User: An exposed tryptophan sits on a strand of my target, a matrixin family metalloprotease from Streptomyces hydrogenans. How does my 92-residue minibinder meet it?

Target: MYVVQERADGTVHTSIYEPAAGVTPDELRASLRRQGIRGVQDAEPTAAAGIGTLGCSPVVGTASALCGAKWSYGAYNDPQVYFLDHTSDSWPVSDAQVDWYQSPGIDAYYRWYTAGCPSGRHCVHTYSGSYGTDWYGQTSYTTSGGYFVDGSVVVRLNDQVTPNTYAARRSVACHEMGHALGLDHNGSTNSCMSVPEFPQHPSSQDYSVLNLLYPKAGT

Starting binder: MKELEEIKSYLEKLEKKEISGEEFLKFLKEDAKKNGNKKLYKYLKELEKAKKYKKYYIKSFKDPEKSPYVIGNLLNELIILSEEIREEEKKQ

Folding the sequences together gives this model.
Amino acid sequence: MYVVQERADGTVHTSIYEPAAGVTPDELRASLRRQGIRGVQDAEPTAAAGIGTLGCSPVVGTASALCGAKWSYGAYNDPQVYFLDHTSDSWPVSDAQVDWYQSPGIDAYYRWYTAGCPSGRHCVHTYSGSYGTDWYGQTSYTTSGGYFVDGSVVVRLNDQVTPNTYAARRSVACHEMGHALGLDHNGSTNSCMSVPEFPQHPSSQDYSVLNLLYPKAGT
Amino acid sequence: MKELEEIKSYLEKLEKKEISGEEFLKFLKEDAKKNGNKKLYKYLKELEKAKKYKKYYIKSFKDPEKSPYVIGNLLNELIILSEEIREEEKKQ
Repeated sequence: MYVVQERADGTVHTSIYEPAAGVTPDELRASLRRQGIRGVQDAEPTAAAGIGTLGCSPVVGTASALCGAKWSYGAYNDPQVYFLDHTSDSWPVSDAQVDWYQSPGIDAYYRWYTAGCPSGRHCVHTYSGSYGTDWYGQTSYTTSGGYFVDGSVVVRLNDQVTPNTYAARRSVACHEMGHALGLDHNGSTNSCMSVPEFPQHPSSQDYSVLNLLYPKAGT
Repeated sequence: MKELEEIKSYLEKLEKKEISGEEFLKFLKEDAKKNGNKKLYKYLKELEKAKKYKKYYIKSFKDPEKSPYVIGNLLNELIILSEEIREEEKKQ
């Protein structure tokens, strides 16, 4: 479920919410609108029915990239991204990072938050807390010209509704961190980028999307 | 840099399982202190206080599924150190 806000400076702020069990997308939209949140989308942005369509390429099987949101390369041949872990001990962010470290095309690293963001690298602030009863997790970010704006990419993992089990919390962490690398939802139930039944790991299709989204910097 | 060569030697010993992950992290902390790398030293000290220090940098070294990726994460910290040294030299 997407919230999209265009700012006066031409940047775009997006929030992606995963509705909790028993909360429909329409119920979540209504709740967010009652809170005065603007930009609540009536439908999820998706590739058009055709493969490799506007703003959601690349597509591999049921996996796809976010529309208009990816990391810049900086001075490196792959984007360099750190997950800064602010979460409580119940959230296995470091285990999910091990999965995303295996991604082709993008380098996903782990730091405990007190070390801060390394100079010249990208960072994702990964929080846990009590965020109400409507959603399991959220990834929010600002983009400029189709690129994530440094300092703006935030993951929020919701203690209040996510079952306090390793499988559920690894699945939600894996899912939200995948959005922060540029992935959209996956239709396959063996991917943590899908919504039901708490799959704990990326699928091979998710890794293939990242490989195509972030080709090795060429000559 | 001579300090990076010594760290590389210890990393090779870690990869060959001639030293433990705990021994490697102790060496790295002492080396950062000796060479005045205050950012890396502070990072390693703060990690020792956190429960996740034991999970990521001690327990995960023992897990063959995770160990290569934890080593890769440490290698990237050394690259950051090298870049910071070179940037400091350019400001002189």

Advisor: Binder A50 and K52 rest against that tryptophan, W112, while binder helix 5 runs across neighbouring target residues Y109, Y110 and R111. All structures and outcomes here are computed predictions, with no binding measurements behind them.

User: Binder K54 in helix 4 has no steady contact, and N73 in helix 5 hydrogen-bonds to the backbone of target Y110. Can K54P+N73Q out-bind the start?

Advisor: No, it is predicted to fall short, so the start remains the baseline. No reliable pose emerges. Glutamine may be too long for that backbone bond, or proline may distort helix 4.

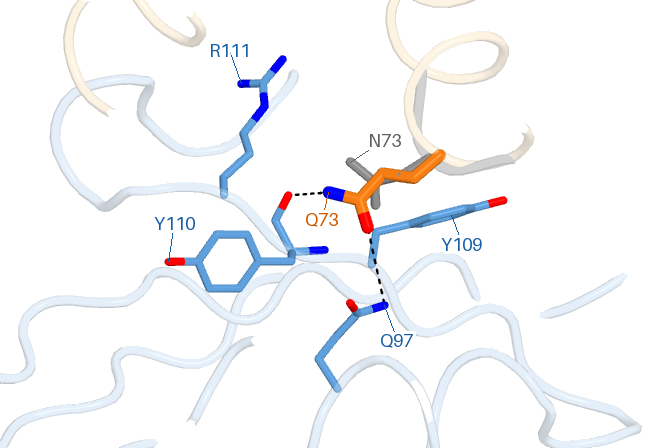
N73Q near target Y109, Y110 and R111, with the old side chain gray, the new one orange and target residues blue. These views use one predicted model apiece and draw its polar contacts as dashes; the text goes by what most predictions agree on, which may be fewer bonds.

User: In binder helix 5, N76 hydrogen-bonds to target Y82 and touches Y109, while binder L81 has no steady partner. Would N76Q+L81F be a stronger or weaker candidate?

Advisor: Far stronger, the prediction suggests, and it becomes the baseline. Q76 keeps the same partners, and F81 lies against target R111, possibly a cation–π interaction. Binder Y43 also gains packing and a backbone hydrogen bond with target W112, and binder E46 bonds to target T114. Neither substitution can be credited alone.

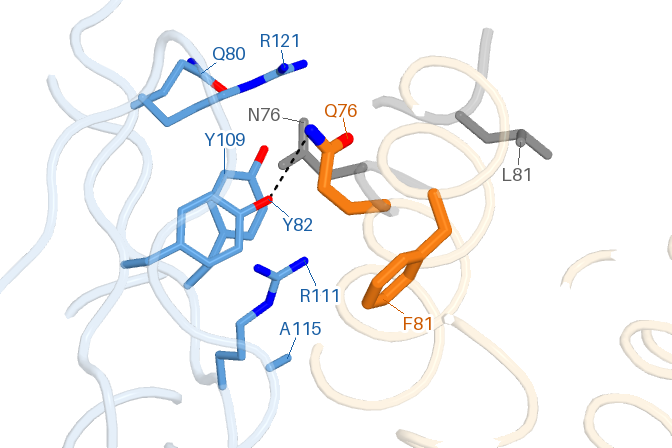
N76Q+L81F near target Y82, Y109 and R111.

User: Binder E77 in helix 5 forms a salt bridge with target R111. What would you anticipate from E77Y?

Advisor: A large predicted decline. The binder finds no convincing placement, probably because tyrosine cannot supply the charge that pairs with arginine.

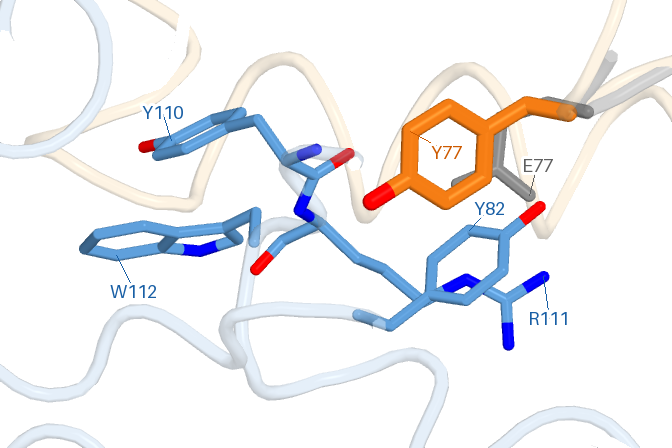
E77Y overlaid on the earlier pose, near target Y110, R111 and W112.

User: Binder A50, in a loop, touches target W112. Quick check on A50P: gain, loss or wash?

Advisor: A large predicted loss. P50 makes no steady contact, and binder Y43 loses target R111 and its bond to W112. Proline's restricted backbone may reshape the loop.

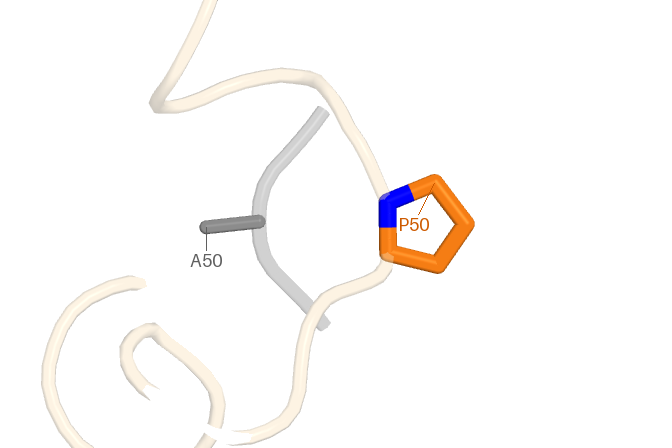
A50P, with the old binder overlaid on the new pose.

User: Binder Y56 in helix 4 currently bonds to the backbone of target D89 and touches W91, P92 and Y166. Briefly, Y56I and binding?

Advisor: It is predicted to impair it. I56 keeps only target P92, and binder K51 and K55 lose contacts with target D89. Isoleucine probably lacks the necessary reach and hydroxyl.

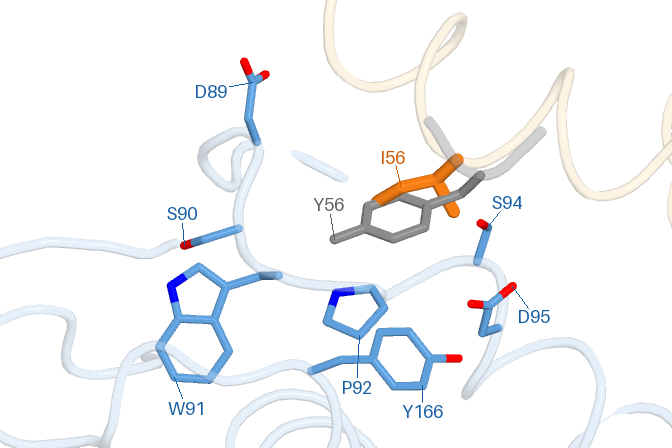
Y56I near target D89, W91, P92 and Y166.

User: In helix 5, binder I80 nestles against target Y82, P118 and R121, and binder F81 against target R111. Can I80E+F81D out-bind the baseline?

Advisor: No, it falls far short in the prediction, with no dependable pose. Despite the nearby arginines, this patch may prefer nonpolar packing to added acids, though either substitution could be responsible.

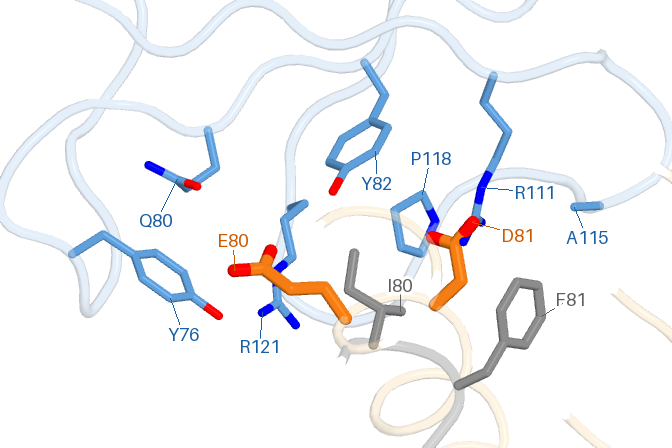
I80E+F81D overlaid on the earlier pose, near target Y82, R111, P118 and R121.

User: Binder Y43 in helix 3 touches target R111, W112 and A115, and bonds to the W112 backbone. Is Y43M a stronger or weaker candidate?

Advisor: Much weaker, as modelled. M43 has no steady partner, binder L47 loses target W112, and helix 4 rearranges its contacts. The tyrosine's ring and hydroxyl likely anchor this region.

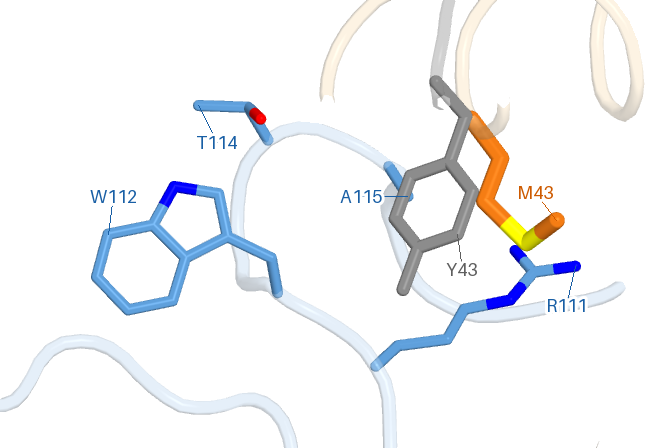
Y43M near target R111, W112 and A115.

User: Binder Y56 still meets target D89, W91, P92 and Y166, while binder Y69 in helix 5 lies against target V98, Y101 and Q102. What would you expect from Y56N+Y69L?

Advisor: A steep predicted decline. N56 only grazes target D89, L69 keeps just V98, and binder Y43 and L47 leave target W112, although new contacts form in helix 4. The smaller side chains probably cover too little surface, but their effects cannot be separated.

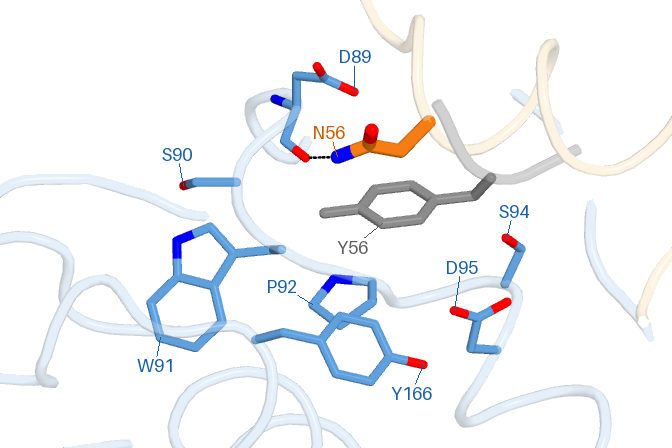
Y56N near target D89, W91, P92 and Y166.

User: Binder K52 in helix 4 forms a salt bridge with target D85, touches D89, and bonds to T87 and the backbones of S88 and W91. Is K52P a gain, loss or wash?

Advisor: A predicted gain, and the new baseline. P52 sits against target Y110 and W112, while binder K51 takes over the bonds to target D85 and T87. Binder Y56 shifts to target S94, Q97 and Y110. Proline suits helix starts and aromatic neighbours, so it plausibly adds packing while the adjacent lysine serves the polar site.

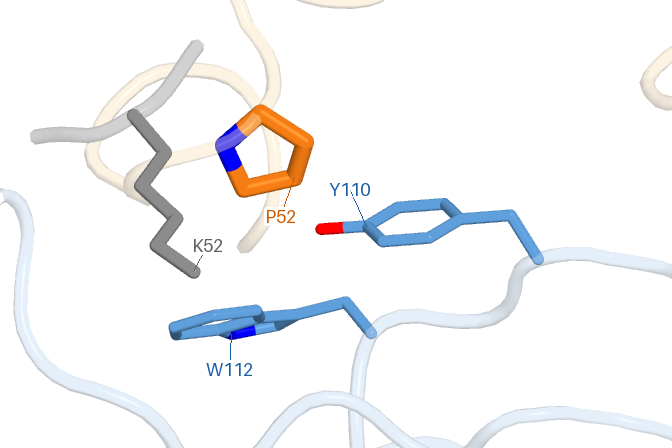
K52P near target Y110 and W112, with the old binder overlaid on the new pose.

User: Binder E77 still pairs with target R111. In short, what does E77K do to binding?

Advisor: It impairs it severely in the prediction, leaving no trustworthy pose. Lysine presumably replaces attraction to the arginine with repulsion.

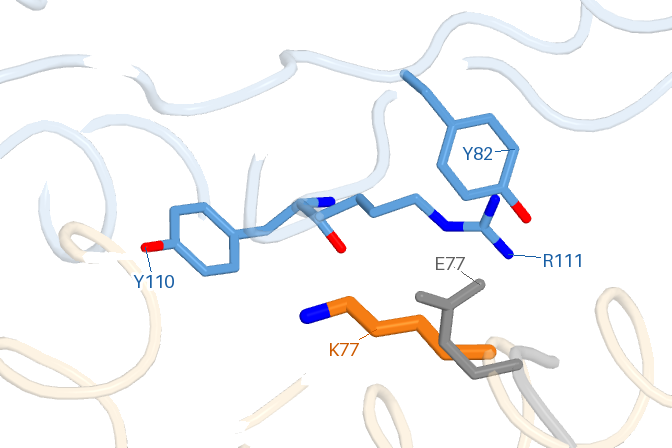
E77K overlaid on the earlier pose, near target Y82, Y110 and R111.

User: Binder L47 in helix 3 and A50 in the loop both touch target W112. Can L47M+A50R out-bind the baseline?

Advisor: No, it is predicted to fall far short. R50 still meets W112, but M47 only brushes it, and binder K51 loses packing against target D85 and S88. Longer side chains may fit poorly around the tryptophan, though this step isolates neither.

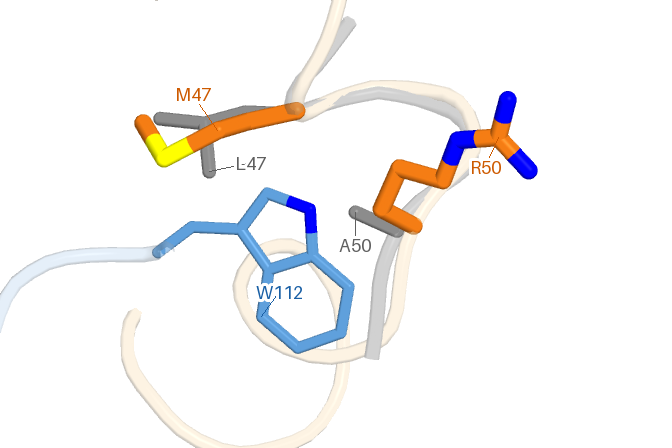
L47M+A50R beside target W112.

User: With binder L47 on target W112 and binder E77 paired with target R111, would L47R+E77F be stronger or weaker?

Advisor: Far weaker, by prediction, with no credible placement. Losing the salt bridge would fit the other substitutions at binder position 77, though a charge at 47 may contribute.

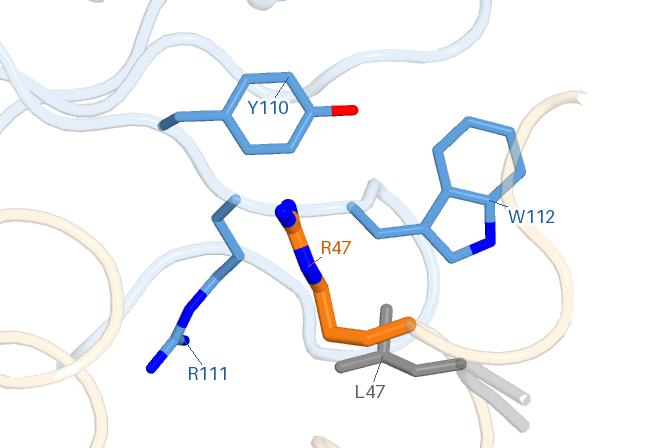
L47R overlaid on the earlier pose, near target Y110, R111 and W112.

User: In helix 5, binder I80 touches target Y82, P118 and R121, while binder E84 skims target P118 and S119. What do you anticipate from I80V+E84K?

Advisor: A large computed decline. V80 loses target Y82, and K84 has no steady contact. Binder Q76 gains bonds to target Q80 and Y82, but binder Y43 and E46 lose target W112 and T114. Valine may underfill the patch, though the local contacts do not explain those distant losses or single out either substitution.

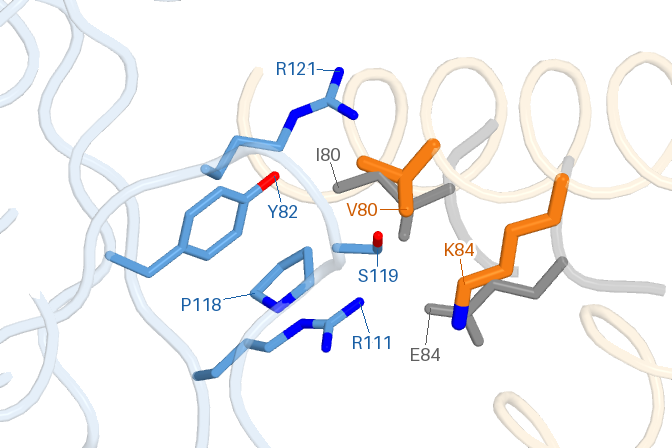
I80V+E84K near target Y82, P118, S119 and R121.

User: Binder Y56 touches target S94 and Y110 and bonds to Q97. Binder N73 touches target Y109 and bonds to the Y110 backbone. Y56D+N73V: gain, loss or wash?

Advisor: A heavy predicted loss. D56 holds no steady contact, and V73 only grazes target Q97, Y101 and Y110. Aspartate probably lacks reach, and valine's side chain cannot hydrogen-bond, so either could matter.

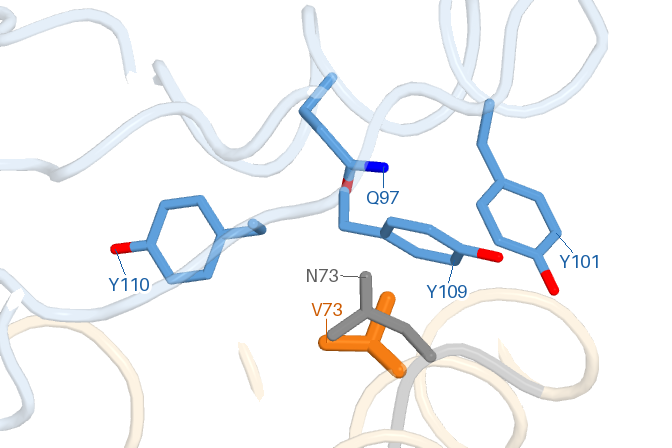
N73V near target Q97, Y101, Y109 and Y110.

User: Binder Y43 lies against target W112 and A115, keeping its backbone bond to W112. Briefly, Y43H and binding?

Advisor: It is expected to impair it greatly. H43 scarcely reaches target R111 and A115, binder L47 loses target W112, and binder K51 trades its salt bridge from target D85 to D89. Like methionine, histidine probably cannot reproduce tyrosine's long ring and hydroxyl.

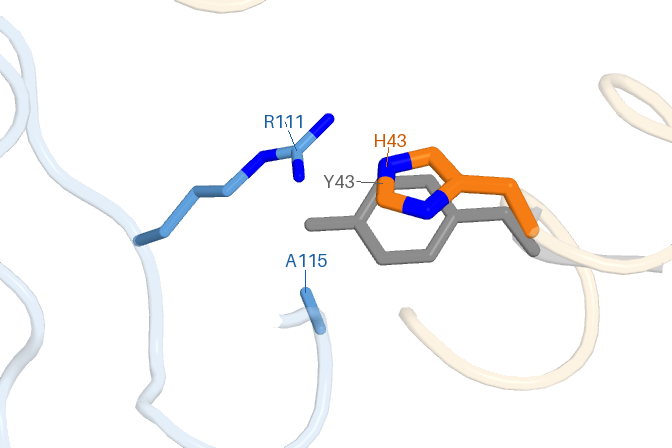
Y43H near target R111 and A115, with the old binder overlaid on the new pose.

User: Which design comes out best overall?

Advisor: The one carrying N76Q+L81F+K52P, which has a confidently modelled interface and is predicted to bind far better than the start.

Final binder: MKELEEIKSYLEKLEKKEISGEEFLKFLKEDAKKNGNKKLYKYLKELEKAKPYKKYYIKSFKDPEKSPYVIGNLLQELIIFSEEIREEEKKQ

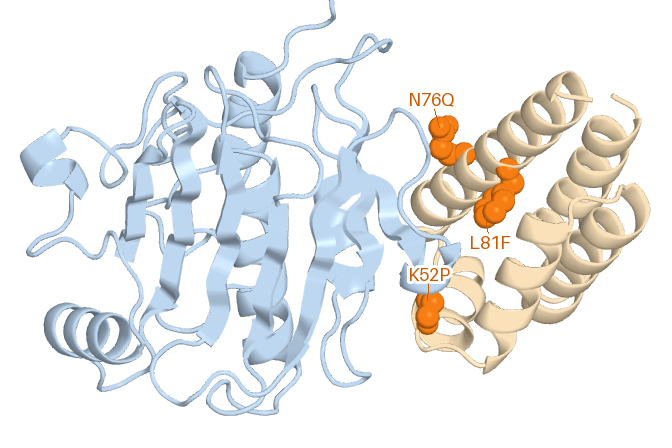
The final complex, with the target pale blue, the binder pale orange and side chains that differ from the start as orange spheres.

User: What does this target want from a binder?

Advisor: The predictions favor a snug rim around target W112, with binder tyrosine at 43, leucine at 47, alanine at 50 and proline at 52. They also favor complementary charges, above all binder E77 facing target R111, along with a lysine such as binder K51 at target D85 and T87.

Binder position 56 does best with tyrosine. Binder Y69 on the target helix, N73 at the target Y110 backbone, nonpolar I80 near target P118, and the Q76 and F81 pair are also favored, though only on evidence from combined substitutions.

The predictions argue against removing the acid at binder position 77, shrinking the interface tyrosines, or placing acids at 80 and 81 together. Proline depends on its position: it is favored at 52, where a neighbouring lysine inherits the polar contacts, and disfavored in the loop at 50.